# Fitting a nanobody to a Streptomyces FCD domain protein

The target is an FCD domain-containing protein from Streptomyces, and the sequence used here may be just one domain of it. The binding site is mostly helical, with charged and hydrophobic side chains lying side by side.

Target sequence: MAAADAVRRVRRLAEVDPDAHQERLARALAHSAKISLDAGHDLRTALSAVAEAEELYLILAEESRSNIAAYAPYFQTALDLHADILEPLGRTTEAGALRRLRRTGDPTEVRRMILRGR

The binder is a nanobody, a single antibody domain that reaches the target with three loops, CDR1, CDR2 and CDR3. Residues are numbered sequentially along each chain, not by an antibody scheme.

Starting nanobody: QVQLQESGGGLVQPGGSLRLSCAASGLISIIWSMGWFRQAPGKEREFVAMIFRRVGRTDYADSVKGRFTISRDNGKNTVYLQMDSLKPEDTAVYYCAAELNPLIPFREGQGELSWGQGTQVTVSS

Co-folded model of the target and the binder:
């Protein structure tokens, strides 16, 4: 309940001013997804929320070159959460792909290195 | 494994419009972003446009900004490139690409990308 309300409030703000609120939205989405996973219900909504949070963290890492390292742990946690949500949904091939990505390193750190060299 | 199928290329006069489509199939759940590159004869392949699959945030090459618009369908496995105010300089083979691993930004064209076969766009009188 409280987590879903937070997502709705922040989403309205982010629709008007994404740059000011997209980090807050990413955190709210990930938190909401974790609560749903722990409760064992609303897993399809949780799946959508965590996937959106992942993409927001990638966007934040790319736009904030000086703070790429600050978002890497959040992206990594979101990948783990995403895979954890896919498992009870029976979507193990997709979960496996996300866990492989997680093991191949920190994609936001690799992106930072590429962007820095431009 | 992801397969991409482009369509919509063709011959058009300067100032005209075309709409390209790219449909993804296979293991589409692992696609992070989709977009377009182009390659004119004798030139290097260059970034045109991209869209993140879920957030819908877009990015464009400066040369097409304001003239081209990338969008996606509700299922997020087909992307479109609306090309307006076409110029002879837009003549190229247009390639759809899908990013399967976000280790390298899409616009670099060097990461783990799946590629379509290409569709020719020709802008000529």

All structures and changes in binding below are computed, not measured. Every mutation is in the nanobody, and each mutant is built from and compared with the baseline, the best design so far.

## The CDR1 and CDR2 contacts

We begin with Phe52 to Asn in CDR2, where the phenyl ring rests against the target's Glu55 and Ile59. Carrying this mutation, the nanobody is predicted to attach far less firmly. The model cannot place the mutant with confidence, so there are no new contacts to read. A small polar amide is probably a poor substitute for a ring against isoleucine.

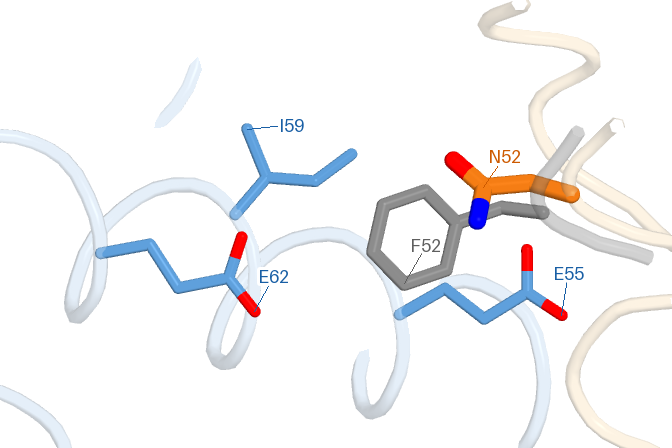
Phe52 to Asn near Glu55, Ile59 and Glu62, with the old side chain in gray, the new one in orange and the target's residues in blue. These views use one predicted model apiece and draw its polar contacts as dashes; the text follows the consensus of the predictions, so the two can differ.

In CDR1, Ser29 hydrogen-bonds to the target's Glu94, and the mutation is Ser29 to Phe. This variant is predicted to be a weaker binder than the baseline. Its position on the target is uncertain, but phenylalanine has no hydroxyl to offer and may be too bulky for this polar spot.

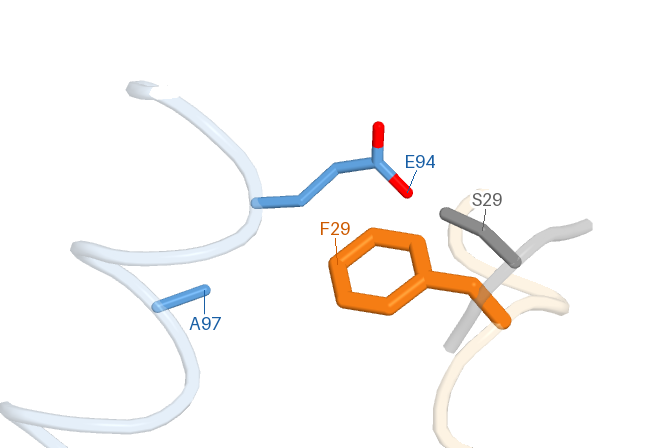
Ser29 to Phe, with the target's Glu94 and Ala97.

Phe52 to Trp puts a larger ring in place of the one lying on the target's Glu55 and Ile59. The model says this strengthens the interface, and the mutant becomes the baseline. Trp52 keeps both partners and also reaches Leu58, while the nanobody's Ile30 settles against the target's Leu98. The broader indole likely covers more of the hydrophobic surface between the glutamates.

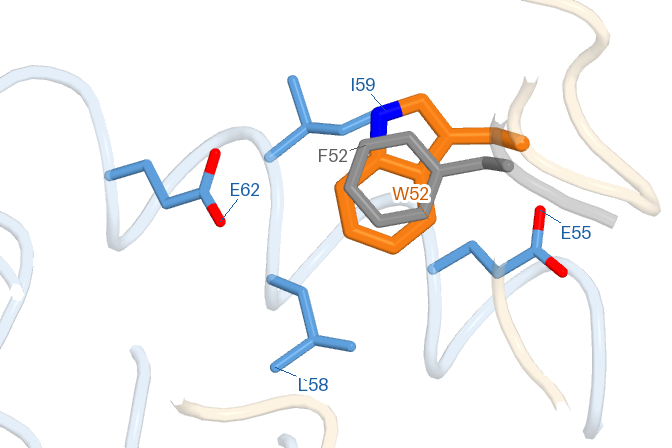
Phe52 to Trp beside the target's Glu55, Leu58, Ile59 and Glu62.

Arg54 to Pro changes a residue that leans on the target's Ala51, Glu52 and Glu55 and makes a backbone hydrogen bond to Glu55. With proline here, the nanobody is expected to hold on far less firmly. No reliable bound structure emerges. Proline lacks a backbone NH and restricts the loop's shape, so it plausibly disrupts that bond, besides removing a positive charge from an acidic neighborhood.

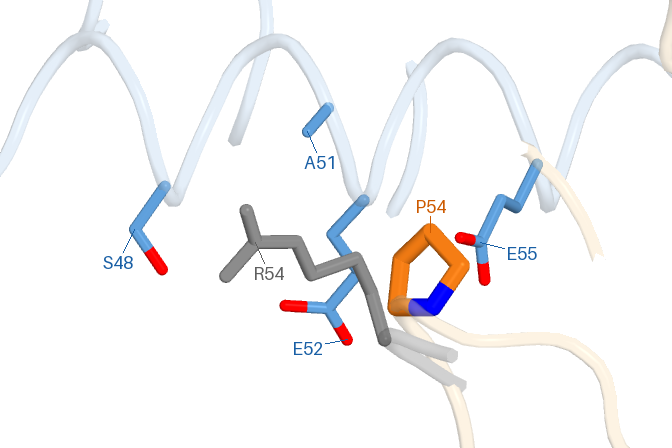
Arg54 to Pro, laid onto the earlier design's pose, with the target's Ser48, Ala51, Glu52 and Glu55.

## Positions 52, 103 and 30

The next mutant combines Trp52 to Arg with Leu103 to Phe. Trp52 covers the target's Glu55, Leu58 and Ile59, while Leu103, in CDR3, touches Phe75 and Val110. The double mutant is a weaker predicted binder than the baseline.

Arg52 stays against Glu55 and forms a salt bridge with Glu62, but leaves Leu58 and Ile59. Phe103 keeps leucine's partners and adds Leu101, Gly105 and Met113. The nanobody's Trp32 gains the target's Phe75 but loses Glu55, Leu98 and its hydrogen bond to Glu54. This mutant alone cannot tell us what each mutation contributes.

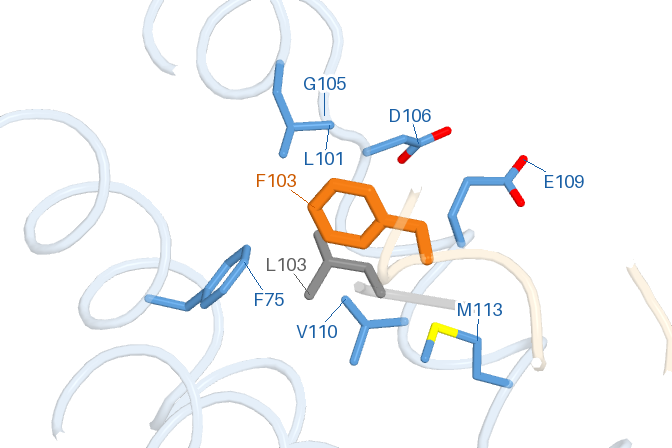
Leu103 to Phe among the target's Phe75, Leu101, Gly105, Val110 and Met113.

Leu103 to Asp puts a charge where leucine meets the target's Phe75 and Val110. According to the model, this greatly weakens the interface. Asp103 loses both partners and only grazes the target's Met113. New salt bridges elsewhere, from the nanobody's Arg54 to Glu55 and Arg57 to Glu63, do not make up for it. A carboxylate probably gives up too much hydration on approaching this oily patch.

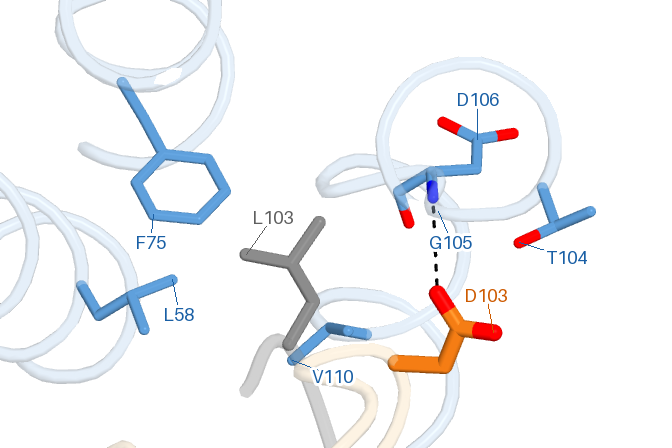
Leu103 to Asp, with the target's Leu58, Phe75 and Val110.

Now Trp52 to Arg comes alone, removing the indole from the target's Glu55, Leu58 and Ile59. The nanobody is predicted to attach far less firmly. Arg52 keeps only a salt bridge to the target's Glu62, and the nanobody's Trp32 again loses its hydrogen bond to Glu54. An exposed ion pair seems a poor trade for hydrophobic packing. The drop is larger than in the double mutant, which suggests that Phe103 softens the loss there.

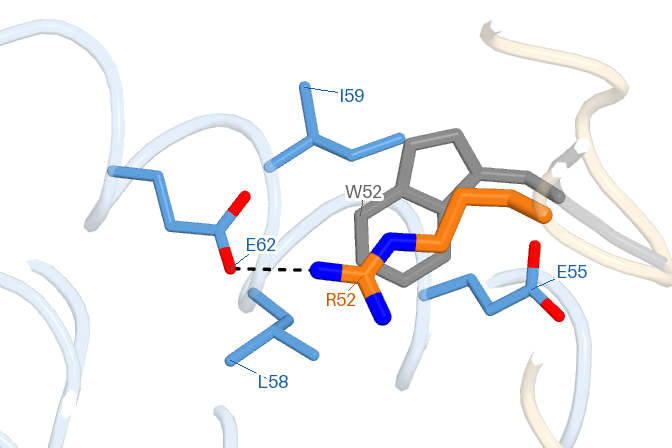
Trp52 to Arg near the target's Glu55, Leu58, Ile59 and Glu62.

Over in CDR1, Ile30 to Lys replaces the side chain resting on the target's Leu98. The Lys30 variant is computed to be a far weaker binder than the baseline. The model settles on no dependable arrangement for it. Most likely, a flexible charged chain cannot reproduce the snug contact of isoleucine with leucine.

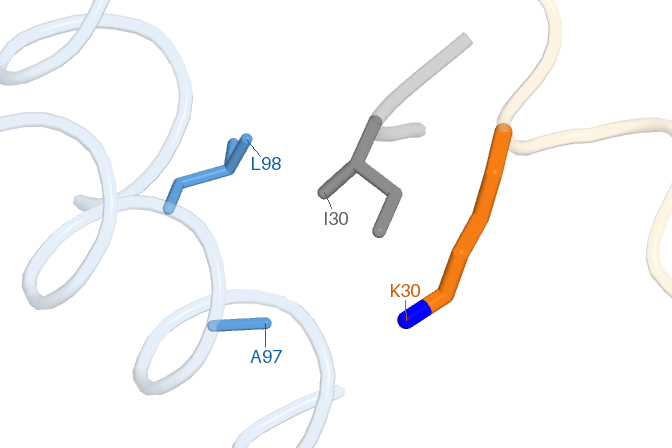
Ile30 to Lys beside the target's Ala97 and Leu98.

Leu103 to Ile shifts the branch point of the side chain touching the target's Phe75 and Val110. The model says this strengthens the interface, so Ile103 joins Trp52 in the baseline. It keeps Val110 and exchanges Phe75 for Pro107. Backbone hydrogen bonds appear from the nanobody's Ile28 to Glu94 and from its Pro102 to Arg111, while its Arg57 leaves Ile59 and pairs with Glu63. The gain may come from a small reseating of the loops, with position 103 still hydrophobic.

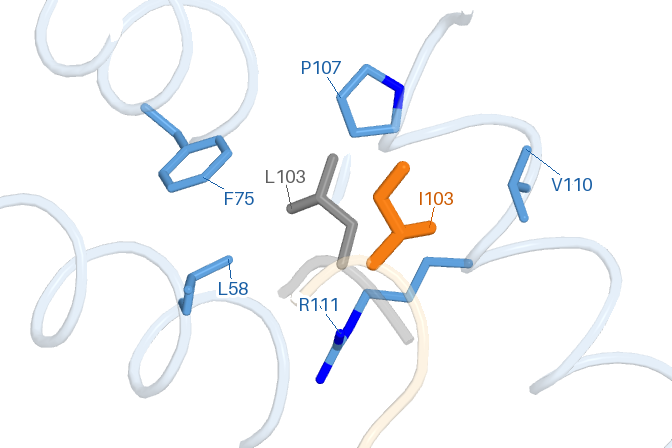
Leu103 to Ile, with the target's Phe75, Pro107, Val110 and Arg111.

## Across the three loops

Ser29 to Asp arrives together with Ile103 to Leu. Ser29 hydrogen-bonds to the target's Arg91 and Glu94, and Ile103 touches Pro107 and Val110. Carrying both mutations, the nanobody is expected to attach about as firmly as before, and the baseline stays.

Asp29 forms a salt bridge with Arg91, hydrogen-bonds to His82 and touches Leu86. It keeps a backbone bond to Glu94 but brings a like charge close to it. Leu103 retains only Val110. Since leucine fared worse than isoleucine earlier, Asp29 may be offsetting a loss, though it is never tested alone.

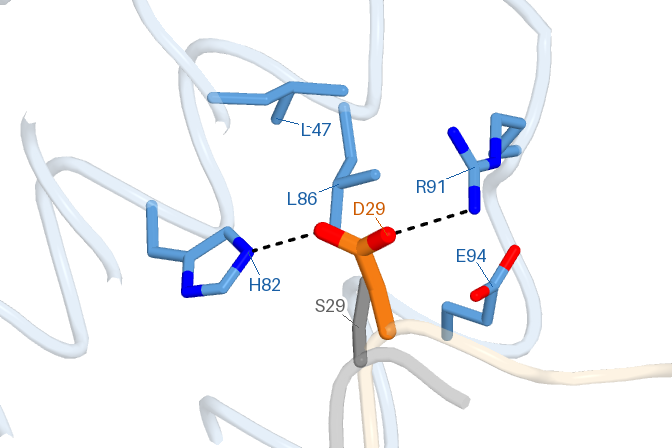
Ser29 to Asp among the target's His82, Leu86, Arg91 and Glu94.

Trp52 to His and Arg53 to Tyr change neighbors in CDR2. The tryptophan lies across the target's Glu55, Leu58 and Ile59, whereas the arginine just brushes Glu55. This variant is predicted to be a far weaker binder than the baseline. Its placement is unreliable, and the two effects cannot be separated. A smaller, more polar ring at 52 would fit the pattern of the other losses there.

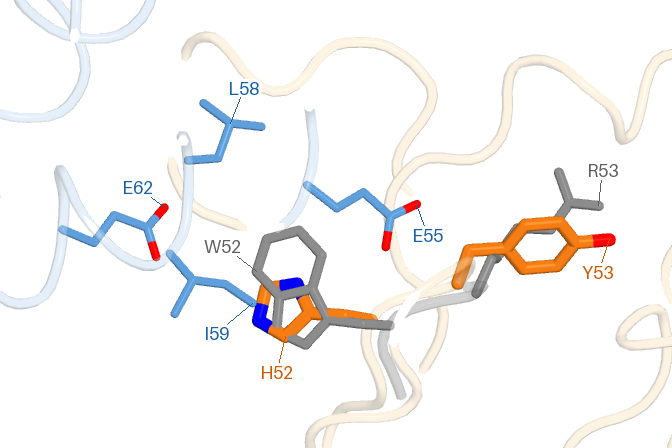
Trp52 to His and Arg53 to Tyr, with the target's Glu55, Leu58, Ile59 and Glu62.

Trp52 to Arg returns, now alongside Ile103, again replacing the ring on the target's Glu55, Leu58 and Ile59. The model says it weakens the interface severely. Arg52 pairs with Glu62 and this time touches Leu58, but loses Glu55 and Ile59. In CDR1, hydrogen bonds to the target's Arg91 and Glu94 disappear too. Arginine's narrow chain apparently cannot stand in for a broad aromatic face.

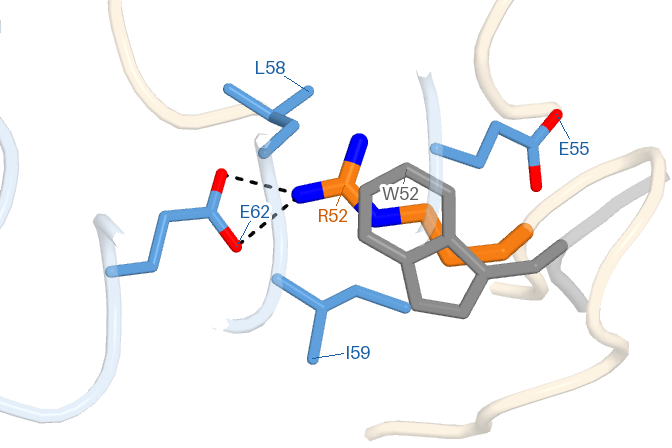
Trp52 to Arg on the Ile103 background, beside the target's Glu55, Leu58, Ile59 and Glu62.

Glu99 to Asn alters a CDR3 residue with no steady target contact. With this mutation, the nanobody is predicted to attach more firmly, and Asn99 enters the baseline. It makes no steady contact either. Elsewhere, Trp52 reaches the target's Glu62, Arg57 returns to Ile59 and Ile103 meets Met113, while the Ile28 and Pro102 backbone bonds and the Glu63 salt bridge go. These shifts do not clearly explain the gain, though shedding a negative charge may help near an acidic site.

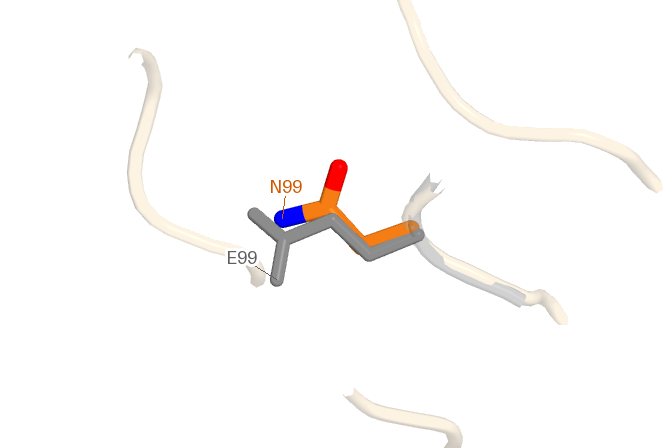
Glu99 to Asn, with no target residue close enough to draw.

## Arg53, beside the target's Glu55

Arg53 to Asp reverses the charge of a residue that only skims the target's Glu55. The Asp53 variant is a weaker predicted binder than the baseline. It makes a backbone hydrogen bond to Glu55 but puts a carboxylate near that glutamate. Repulsion plausibly contributes, and a new salt bridge from the nanobody's Glu108 to the target's Arg118 does not rescue it.

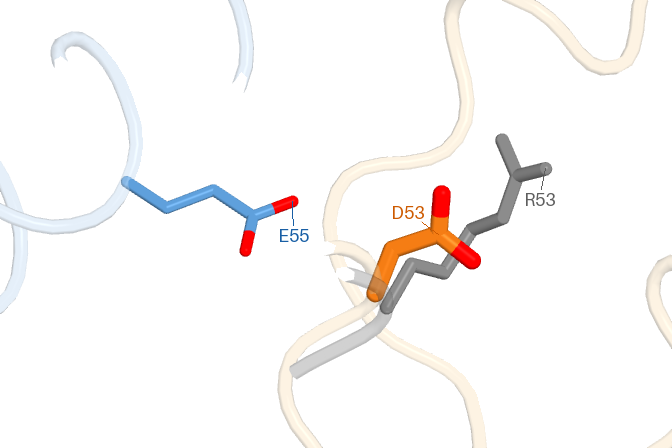
Arg53 to Asp next to the target's Glu55.

Arg53 to His offers a mostly neutral ring in place of that same light touch on Glu55. The model says this weakens the interface. His53 also makes the backbone bond, while the nanobody's Ser29 loses its backbone bond to Glu94 and its Trp32 leaves Leu101. With no negative charge added, repulsion cannot be the whole story at this position. Losing arginine's positive charge may be a cost in itself.

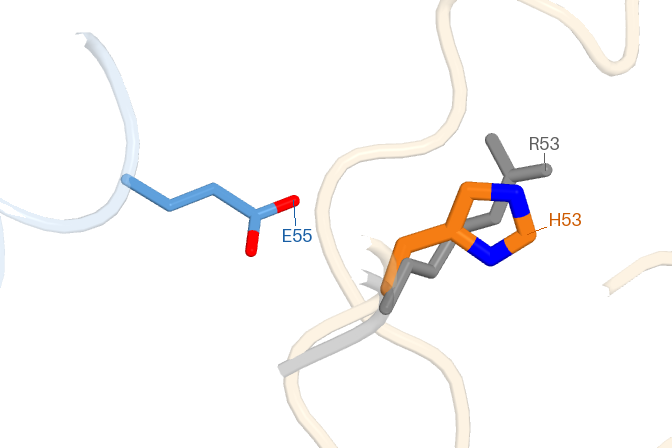
Arg53 to His beside the target's Glu55.

Arg53 to Gly removes the side chain near Glu55 altogether. Carrying it, the nanobody is expected to attach far less firmly. The backbone bond to Glu55 appears once more, and the contacts do little to explain so large a drop. Arginine may supply longer-range attraction to the target's glutamates, and glycine may additionally loosen the loop that presents Trp52.

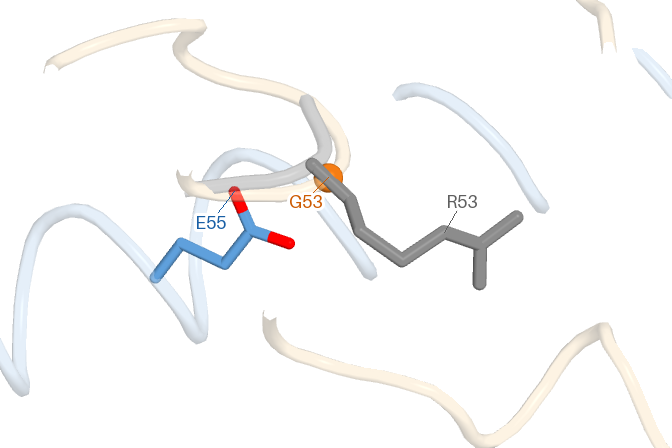
Arg53 to Gly, with the target's Glu55.

## CDR3 and the surface around Phe75

Ile103 to Phe is paired with Leu113 to Asn. In the baseline, Ile103 touches the target's Met113, while the nanobody's own Leu113 has no steady contact. This variant is predicted to be a stronger binder and becomes the baseline.

Phe103 gives up Met113 and nestles among the target's Phe75, Leu101, Gly105 and Val110. Asn113 still has no steady partner. A ring filling this hydrophobic patch is an appealing explanation, and it agrees with the earlier Arg52 comparison. Asn113 is never tested alone, however, so this gain belongs to the pair.

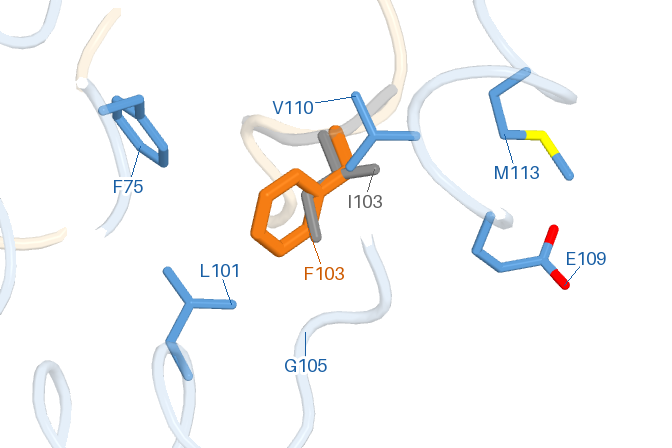
Ile103 to Phe among the target's Phe75, Leu101, Gly105, Val110 and Met113.

## The whole interface

That mutant is the best design overall. It differs from the start by Phe52 to Trp, Glu99 to Asn, Leu103 to Phe and Leu113 to Asn. Its predicted binding is far better than the starting nanobody's, and the model is confident in its interface.

Final nanobody: QVQLQESGGGLVQPGGSLRLSCAASGLISIIWSMGWFRQAPGKEREFVAMIWRRVGRTDYADSVKGRFTISRDNGKNTVYLQMDSLKPEDTAVYYCAANLNPFIPFREGQGENSWGQGTQVTVSS

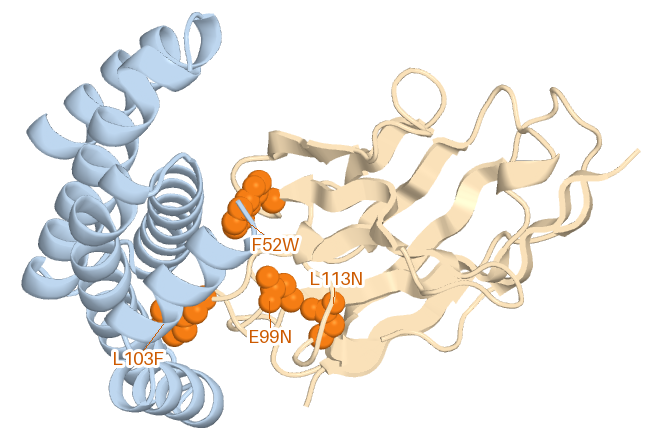
The final complex, with the target in pale blue, the nanobody in pale orange and the side chains that differ from the start as orange spheres.

The predictions favor hydrophobic anchors in all three loops. Position 52 does best with tryptophan over the target's Leu58 and Ile59. Position 103 needs a hydrophobic side chain near Val110, with phenylalanine in the best design. In CDR1, Ile30 covers the target's Leu98, and Trp32, never mutated here, spans Glu54, Leu58, Phe75, Leu79 and their neighbors.

Around these anchors, the predictions favor keeping Arg53 and Arg54 beside the target's Glu55, a small polar residue at 29 near Glu94, and asparagine over glutamate at 99. They argue against charges at 30, 52 and 103, a small polar residue at 52, a bulky ring at 29, and glycine at 53 or proline at 54. On this target, a new salt bridge is not predicted to repay the loss of a hydrophobic anchor.